Side chains at the interface of a nanobody and a CULT domain

The target is a CULT domain-containing protein from Oceanospirillales: MQAYAYLLKEESEQQLLDKLLPKTHPLLQPDPQQLYLCIHCRQVISDQQQLLAVRGSHEHYRINPAGADFRFLCLKRADGCRIEGPATTEASWFSGHCWQFAHCSHCDAQLGWYFSGEQPHFFGLIKSKLLLELAG

The starting nanobody, numbered sequentially along its chain, is: QVKLQQSGGGLVQPGGSLRLSCAASESISSFYRAGWYRQAPGNQRELVATITSDGSTRYADSVKGRFTISRDNAKNTVYLQMNNLEPGDTAVYYCNLKEPTGFGLEDGYWGQGTQVTVSS

Folding the sequences together gives this model.
């Protein structure tokens, strides 16, 4: 188990029984919130509570027409991103969705894409461009 | 291919103004976005301002109301007007043009950098 890969799974699935939550109401405390940070500037991009299962998984592996491969997380919200660029269905991995670029709102690095059109709308954020940090 | 030549920086006192220019060697009308970034020593590069091809602008909170980005397609030039400068604005400033490459990726073209120093 790679710590980041394990921690990028929905931590909420392990809540309530996790003895690593020393709060005033341990049984009412959620699992520690995992924050997703921009790898370049460390701005908070999103968190584990935003993970969204799309087509049965919150994590996908896809290859674009030029042969570049991506492993990304699906998130219903990523407030640290800015959506930019033209909306297009070109080479969309999700039928019924168009996509736009998703950039870090602070440093402007591309972190992935925003998929819209049919519901659900979601961000696909590239795992290698995110850092995982436990909310302290 | 596209080359960006920056000019207009320098030393200025707090409260002063500077205008940065970024001249492109080719037409800028096809790029979906132009932007200005800055990097102070020891810090990560941060976005300062953007202007999209439809004219929409966005600014970092730290510069909103003081800086204005603009573009002149006829002159293939992007500008950053900086007013009421503060010592915290001291940085190397970079211009950037972005275009989509298709397939979910984009390319960026960068200027060489222009030093702006705000000191009393």
């Amino acid at each position: 188990m790679q710590a980041y890969a394990y921690l990028l799974k929905e931590e909420s699935e392990q809540q309530l029984l996790d003895k690593l939550l020393p709060k005033t109401h341990p049984l009412l405390q959620p699992d520690p919130q995992q924050l997703y940070l921009c790898i370049h500037c460390r701005q908070v991009i999103s968190d584990q509570q935003q993970l969204l299962a799309v087509r049965g998984s919150h994590e996908h592996y896809r290859i674009n027409p030029a042969g570049a491969d991506f492993r990304f997380l699906c998130l219903k919200r990523a407030d640290g991103c800015r959506i930019e660029g033209p909306a297009t269905t070109e080479a969309s991995w999700f039928s019924g969705h168009c996509w736009q670029f998703a950039h870090c709102s602070h440093c402007d690095a591309q972190l992935g894409w925003y998929f819209s059109g049919e519901q659900p709308h979601f961000f696909g954020l590239i795992k290698s461009k995110l850092l995982l940090e436990l909310a302290g | 291919q596209v080359k960006l030549q920056q000019s207009g920086g320098g030393l200025v006192q707090p409260g002063g103004s500077l205008r940065l220019s970024c001249a492109a060697s080719e037409s800028i009308s096809s790029f979906y976005r132009a932007g200005w970034y800055r990097q102070a020593p020891g810090n990560q590069r941060e976005l300062v301002a953007t202007i999209t091809s439809d004219g929409s602008t966005r600014y970092a909170d730290s510069v909103k109301g003081r800086f204005t980005i603009s573009r002149d397609n006829a002159k293939n030039t992007v500008y950053l007007q900086m007013n009421n400068l503060e010592p915290g604005d001291t940085a190397v400033y970079y211009c950037n043009l972005k275009e989509p490459t298709g397939f979910g990726l984009e390319d960026g073209y960068w200027g060489q950098g222009t030093q702006v120093t705000v000191s009393s």

Every structure and binding outcome here is computed rather than measured.

Is there any binding benefit from R33Y/L105S? None; it is a predicted liability. The binder's R33, in CDR1, forms salt bridges with target E84 and D108, while its L105, in CDR3, rests against target F70. Tyrosine gives up the charge and serine the hydrophobic bulk. Either could matter, but the design cannot be placed reliably on the target.

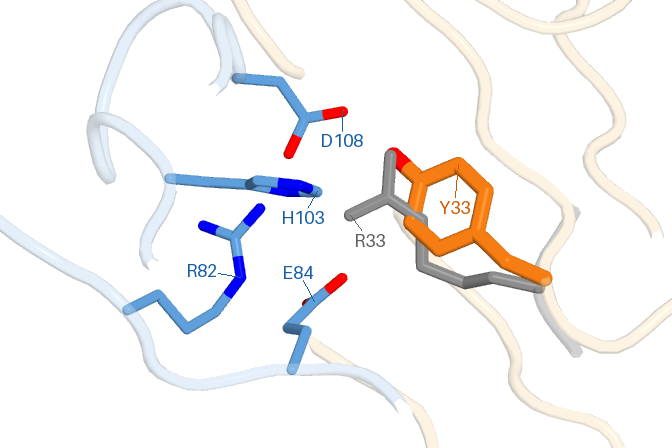
R33Y laid onto the earlier pose, with the old side chain gray, the new one orange, and target R82, E84 and D108 blue. In every panel, a dashed line is a polar contact in that particular model; the text counts only contacts that most of the models share.

We need a binder at least as good as the running best. Does T50I/G102L/L105F clear that bar? No, it is predicted to fall short. In the starting binder, T50 has no steady contact, G102 grazes target E90, and L105 meets target F70. All three grow larger, so crowding is possible, though the new pose is too uncertain to tell.

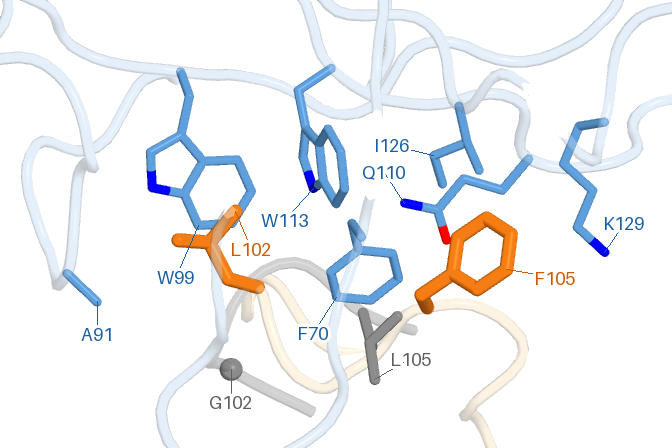
G102L and L105F with target F70, A91, W99 and W113.

Would dropping T52Q/R58N mean missing a better binder? Yes, it is predicted to bind far better, and it becomes the running best. In CDR2, T52 has no steady partner, whereas the longer Q52 reaches target E84 and hydrogen-bonds to the backbone of G85. N58 keeps the contact with target R82 without setting one positive charge beside another. The binder's Y32 also gains contacts with target E84 and H103, including a hydrogen bond to the latter. Added bonding and relieved repulsion may both contribute.

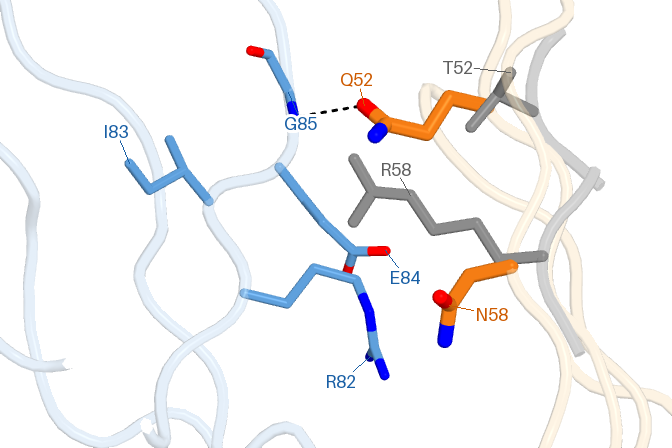
T52Q and R58N with target R82, I83, E84 and G85.

Is binding lost with I28V/F103L/L105W? Yes, predicted binding declines sharply. The binder's I28 has no lasting contact, but its F103 lies against target N64 and P65, and its L105 against F70. Suspicion therefore falls on CDR3, although no dependable pose emerges.

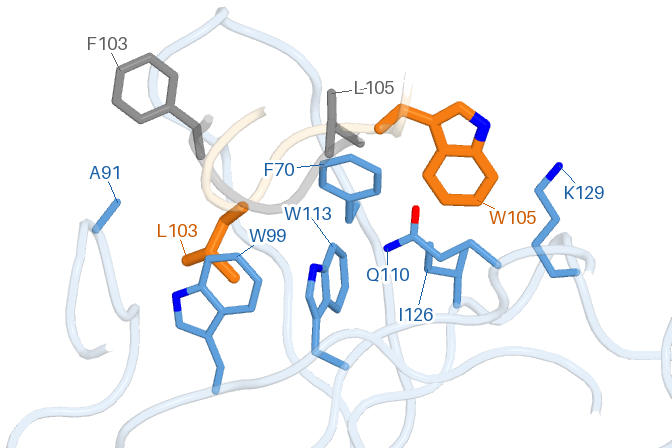
F103L and L105W with target F70, W99, W113 and I126.

Relative to the running best, would F103L/L105W alone be expected to raise or lower binding? Lower it greatly, again without a reliable pose. So the loss does not require I28V. Tryptophan may be too bulky beside target F70, but this pair cannot separate the two mutations.

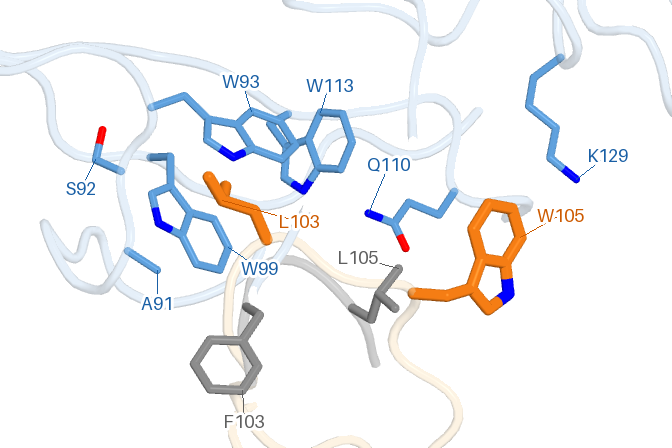
F103L and L105W with target A91, W93, W99 and W113.

Does Y32T/K98R/L105Q bring any benefit? No, it is a large predicted liability. R98 retains the lysine's salt bridge to target D108, and Q105 still meets target F70 while hydrogen-bonding to N64. T32, however, loses the tyrosine's whole footprint on target E84, G85, P86, F101 and H103, and the binder's Q52 and N58 also let go. New framework contacts apparently cannot compensate.

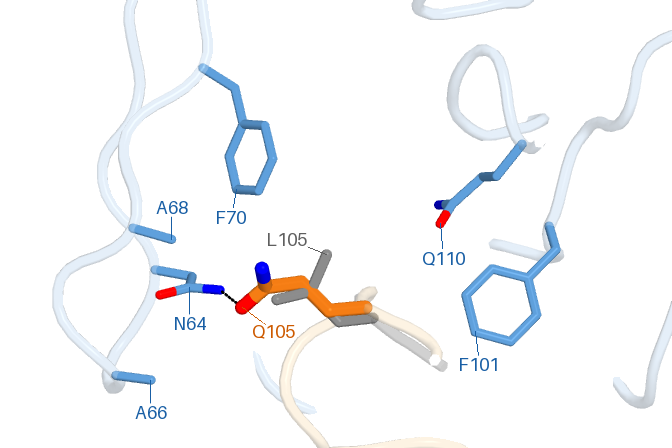
L105Q with target N64, F70, F101 and Q110.

Does F103P/L105S/E106F at least match the running best? No, its modelled binding falls far short. The binder's E106 lies against target F101 and hydrogen-bonds to H103, a bond phenylalanine cannot supply. Proline constrains the backbone that bonds to target N64, and serine offers target F70 little surface. With no trustworthy pose, these remain possible explanations.

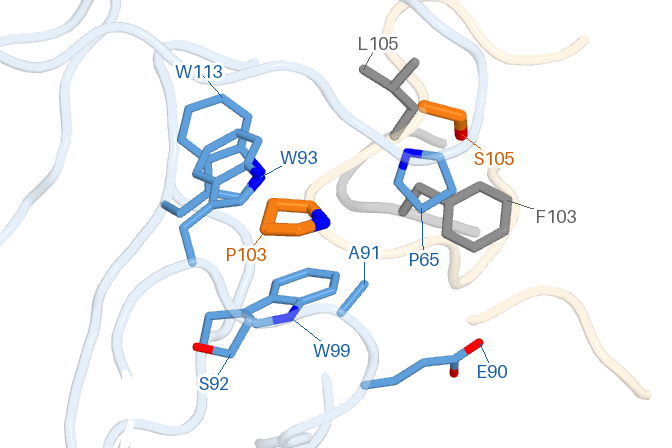
F103P and L105S with target P65, W93, W99 and W113.

If we set F103E/E106L aside, do we miss a better binder? No, predicted binding drops steeply. The design puts a charge where a ring meets target P65, and removes the side chain that hydrogen-bonds to target H103. Both look like chemical mismatches, though where the new residues settle is unresolved.

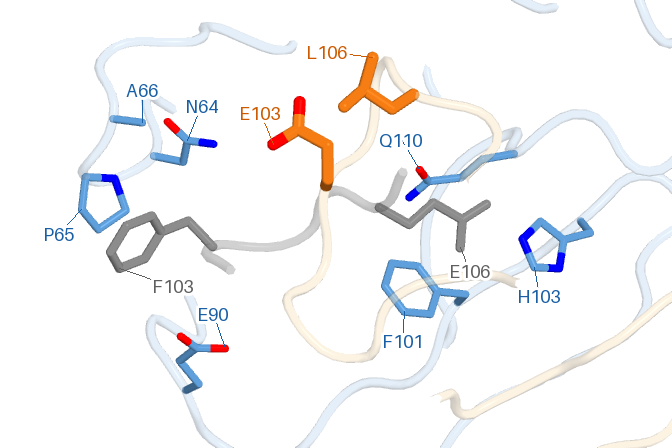
F103E and E106L laid onto the earlier pose, with target N64, P65, F101 and H103.

Does Y32S/N58D cost us binding? Yes, computed binding declines. Serine keeps none of the tyrosine's contacts, and D58, despite its complementary charge, loses the asparagine's contact with target R82. The binder's Q52 also disengages, and its R33 loses the bridge to target D108. As with Y32T, removing the ring may loosen the surrounding interface.

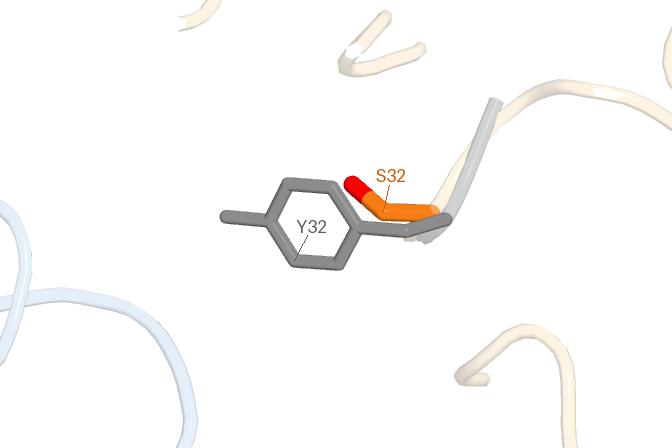
Y32S with the old binder laid onto the new pose, and no target residue close enough to draw.

Should we expect P100G/F103L/G108S to raise or lower binding? Raise it substantially, by prediction, and it joins T52Q/R58N in the running best. Where F103 lies against target N64 and P65, L103 nestles among target A91, S92, W93, W99, W113 and F115, keeping the backbone hydrogen bond to N64. The binder's E106 gains a backbone bond to target Q110, although its K98 loses the salt bridge to target D108.

G100 only brushes target F101, which the proline rests on, and binder position 108 has no steady contact before or after. Burying leucine in an aromatic pocket plausibly drives the gain, perhaps with glycine freeing the loop to get there. Yet F103L fares poorly alongside L105W, so the credit belongs to the combination.

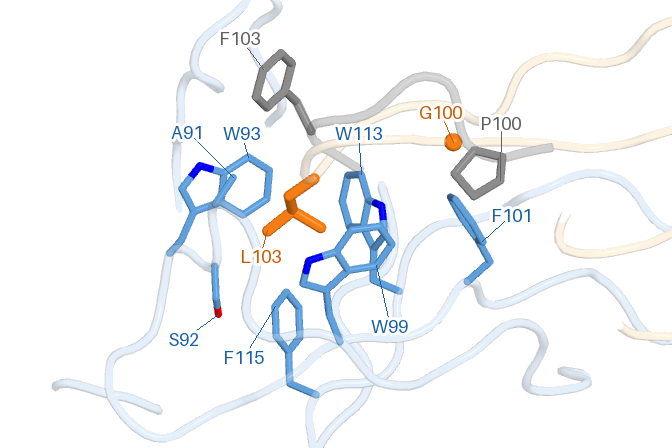
P100G and F103L with target W93, W99, F101, W113 and F115.

Is anything gained from R33K/L103W? No, it is a major predicted liability. K33 preserves the salt bridges to target E84 and D108. W103, though, sits outside the aromatic pocket, against target N64, P65 and A66, and the binder's E106 loses target Q110. The likely reading is that tryptophan is too large for the space leucine fills.

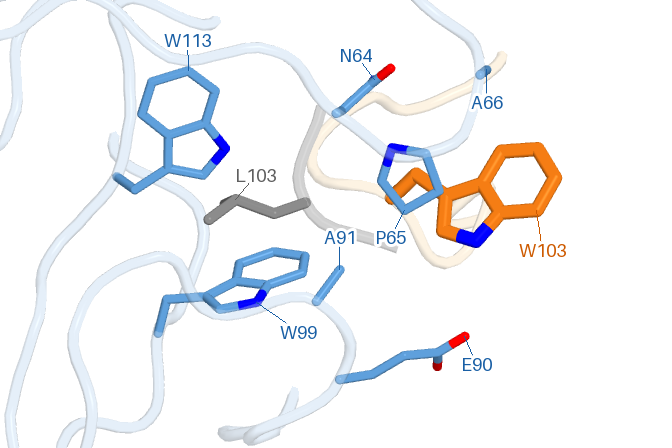
L103W with target N64, P65, A66, W99 and W113.

Can R33L/N58G/G104P hold level with the running best? No, it is predicted to fall well below, and its placement is uncertain. N58 hardly reaches target R82, so it has little contact to lose. But leucine cannot replace the salt bridges of R33, and proline may disrupt the backbone hydrogen bonds from the binder's G104 to target Q110 and W113.

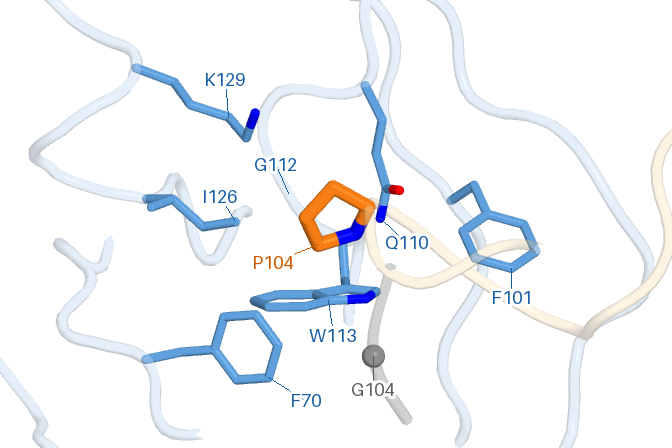
G104P laid onto the earlier pose, with target F70, Q110 and W113.

Would skipping L103I/G104L/L105N mean overlooking a better binder? No, modelled binding declines. I103 moves out to target P65, while L104 takes over part of the pocket, against target A91, W93, W99 and W113, without the glycine's bond to Q110. N105 gives up the packing on target F70. Filling the pocket from the neighbouring position apparently does not repay these losses.

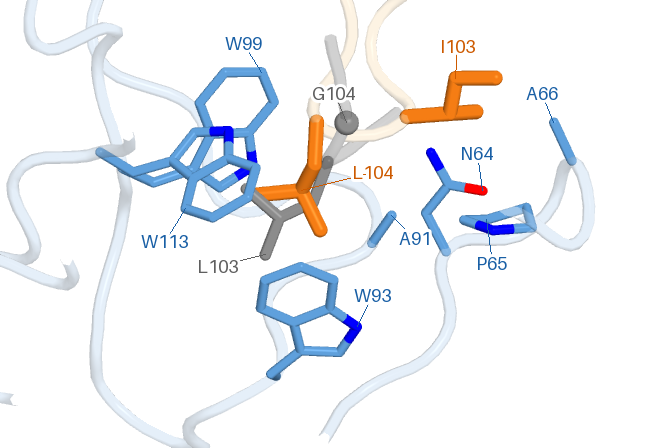
L103I and G104L with target P65, W93, W99 and W113.

Does binding suffer with Y32T/N58Q? Yes, the predicted loss is large, and no pose is convincing. Because the binder's N58 is marginal to the interface, the likelier cause is that threonine cannot span the tyrosine's patch from target E84 to H103.

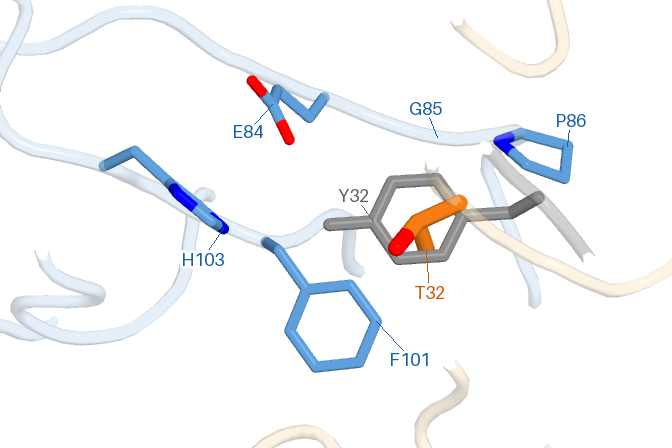
Y32T with target E84, G85, P86, F101 and H103.

Which way should Y32I/K98E/G104D move binding? Far down, according to the prediction. Besides removing the tyrosine, it replaces a lysine lying against target H103 with an acid that may repel target D108. It also adds a charge where the binder's backbone bonds to target Q110 and W113. No settled pose distinguishes these possibilities.

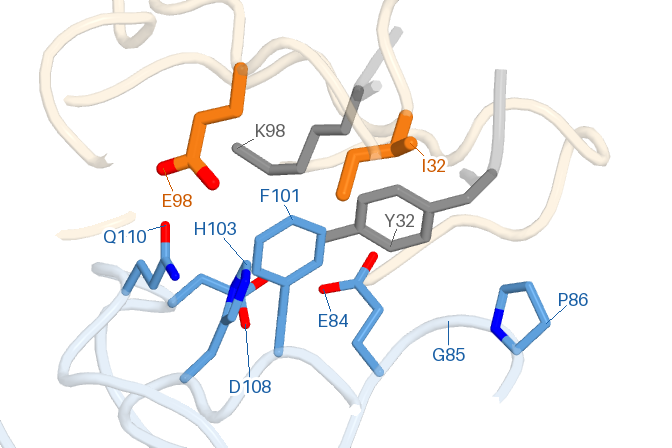
Y32I and K98E with target E84, F101, H103 and D108.

Does R33Y/L105H offer any advantage? None; it carries a heavy predicted penalty. Tyrosine again removes the charge that pairs with target E84 and D108, and histidine is a more polar partner than leucine for target F70. The model cannot dock this design with confidence, so the explanation rests on the old contacts.

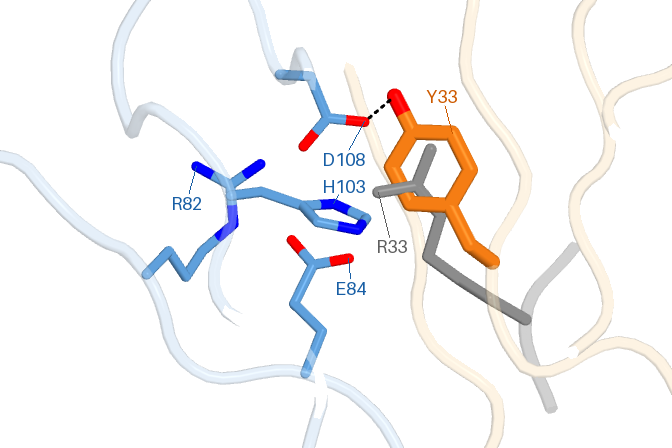
R33Y with target R82, E84, H103 and D108.

Is Y32V/L105P at least as good as the running best? No, it is predicted to be much weaker, with no clear binding arrangement. Valine lacks the tyrosine's reach and its hydrogen bond to target H103, while proline may distort the loop beside target F70.

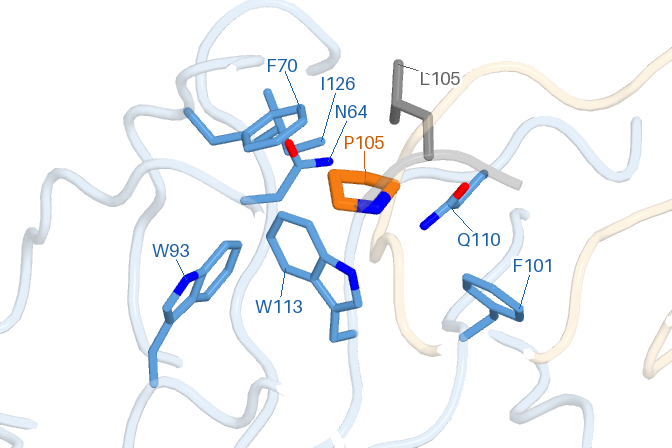
L105P with target N64, F70, Q110 and W113.

Would leaving out Y32L/G102W/E106T cost us a better binder? No, computed binding falls sharply. The binder's Y32 and E106 both hydrogen-bond to target H103, and both are replaced. Tryptophan also adds bulk where G102 skims target E90, A91 and W99. The resulting structure is too doubtful to apportion blame.

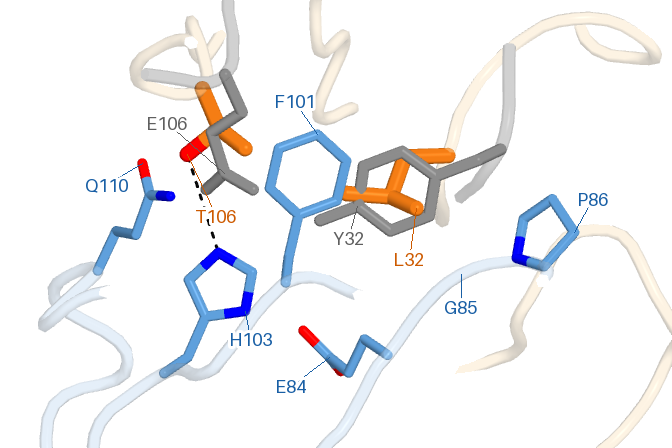
Y32L and E106T with target E84, F101, H103 and Q110.

The best design overall carries T52Q/R58N/P100G/F103L/G108S and is predicted to bind far better than the start, with a confidently modelled interface: QVKLQQSGGGLVQPGGSLRLSCAASESISSFYRAGWYRQAPGNQRELVATIQSDGSTNYADSVKGRFTISRDNAKNTVYLQMNNLEPGDTAVYYCNLKEGTGLGLEDSYWGQGTQVTVSS

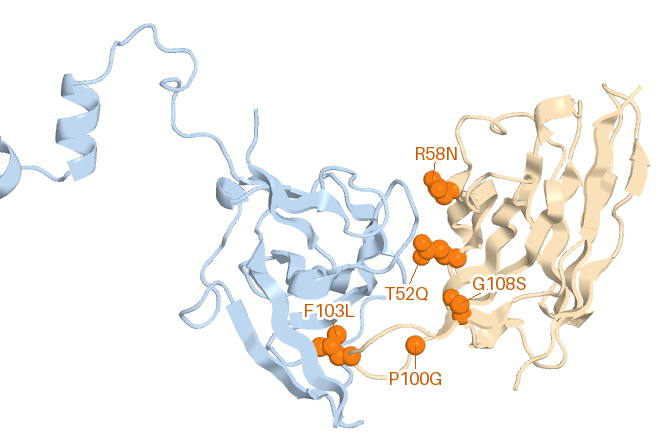
The final complex, target pale blue and binder pale orange, with side chains that differ from the start as orange spheres.

What, then, does this target want? The predictions favor a CDR3 that seats leucine 103 among target W93, W99, W113 and F115, here accompanied by the binder's G100 and S108. Along that loop they favor glycine at 104 for close backbone hydrogen bonds, leucine at 105 against target F70, and glutamate at 106 bonding to target H103. In CDR1 they favor a broad, hydrogen-bonding tyrosine at 32 and a positive charge at 33 for target E84 and D108, the latter also held by the binder's framework Y37 and L47. In CDR2 they favor glutamine at 52, reaching the target backbone, together with neutral asparagine at 58 near target R82.

They disfavor designs that remove the binder's ring at 32 or charge at 33, add bulk at 102 or 104, put tryptophan at 103, or introduce proline from 103 to 105. Since the mutations come in groups, each preference for a single position remains an inference.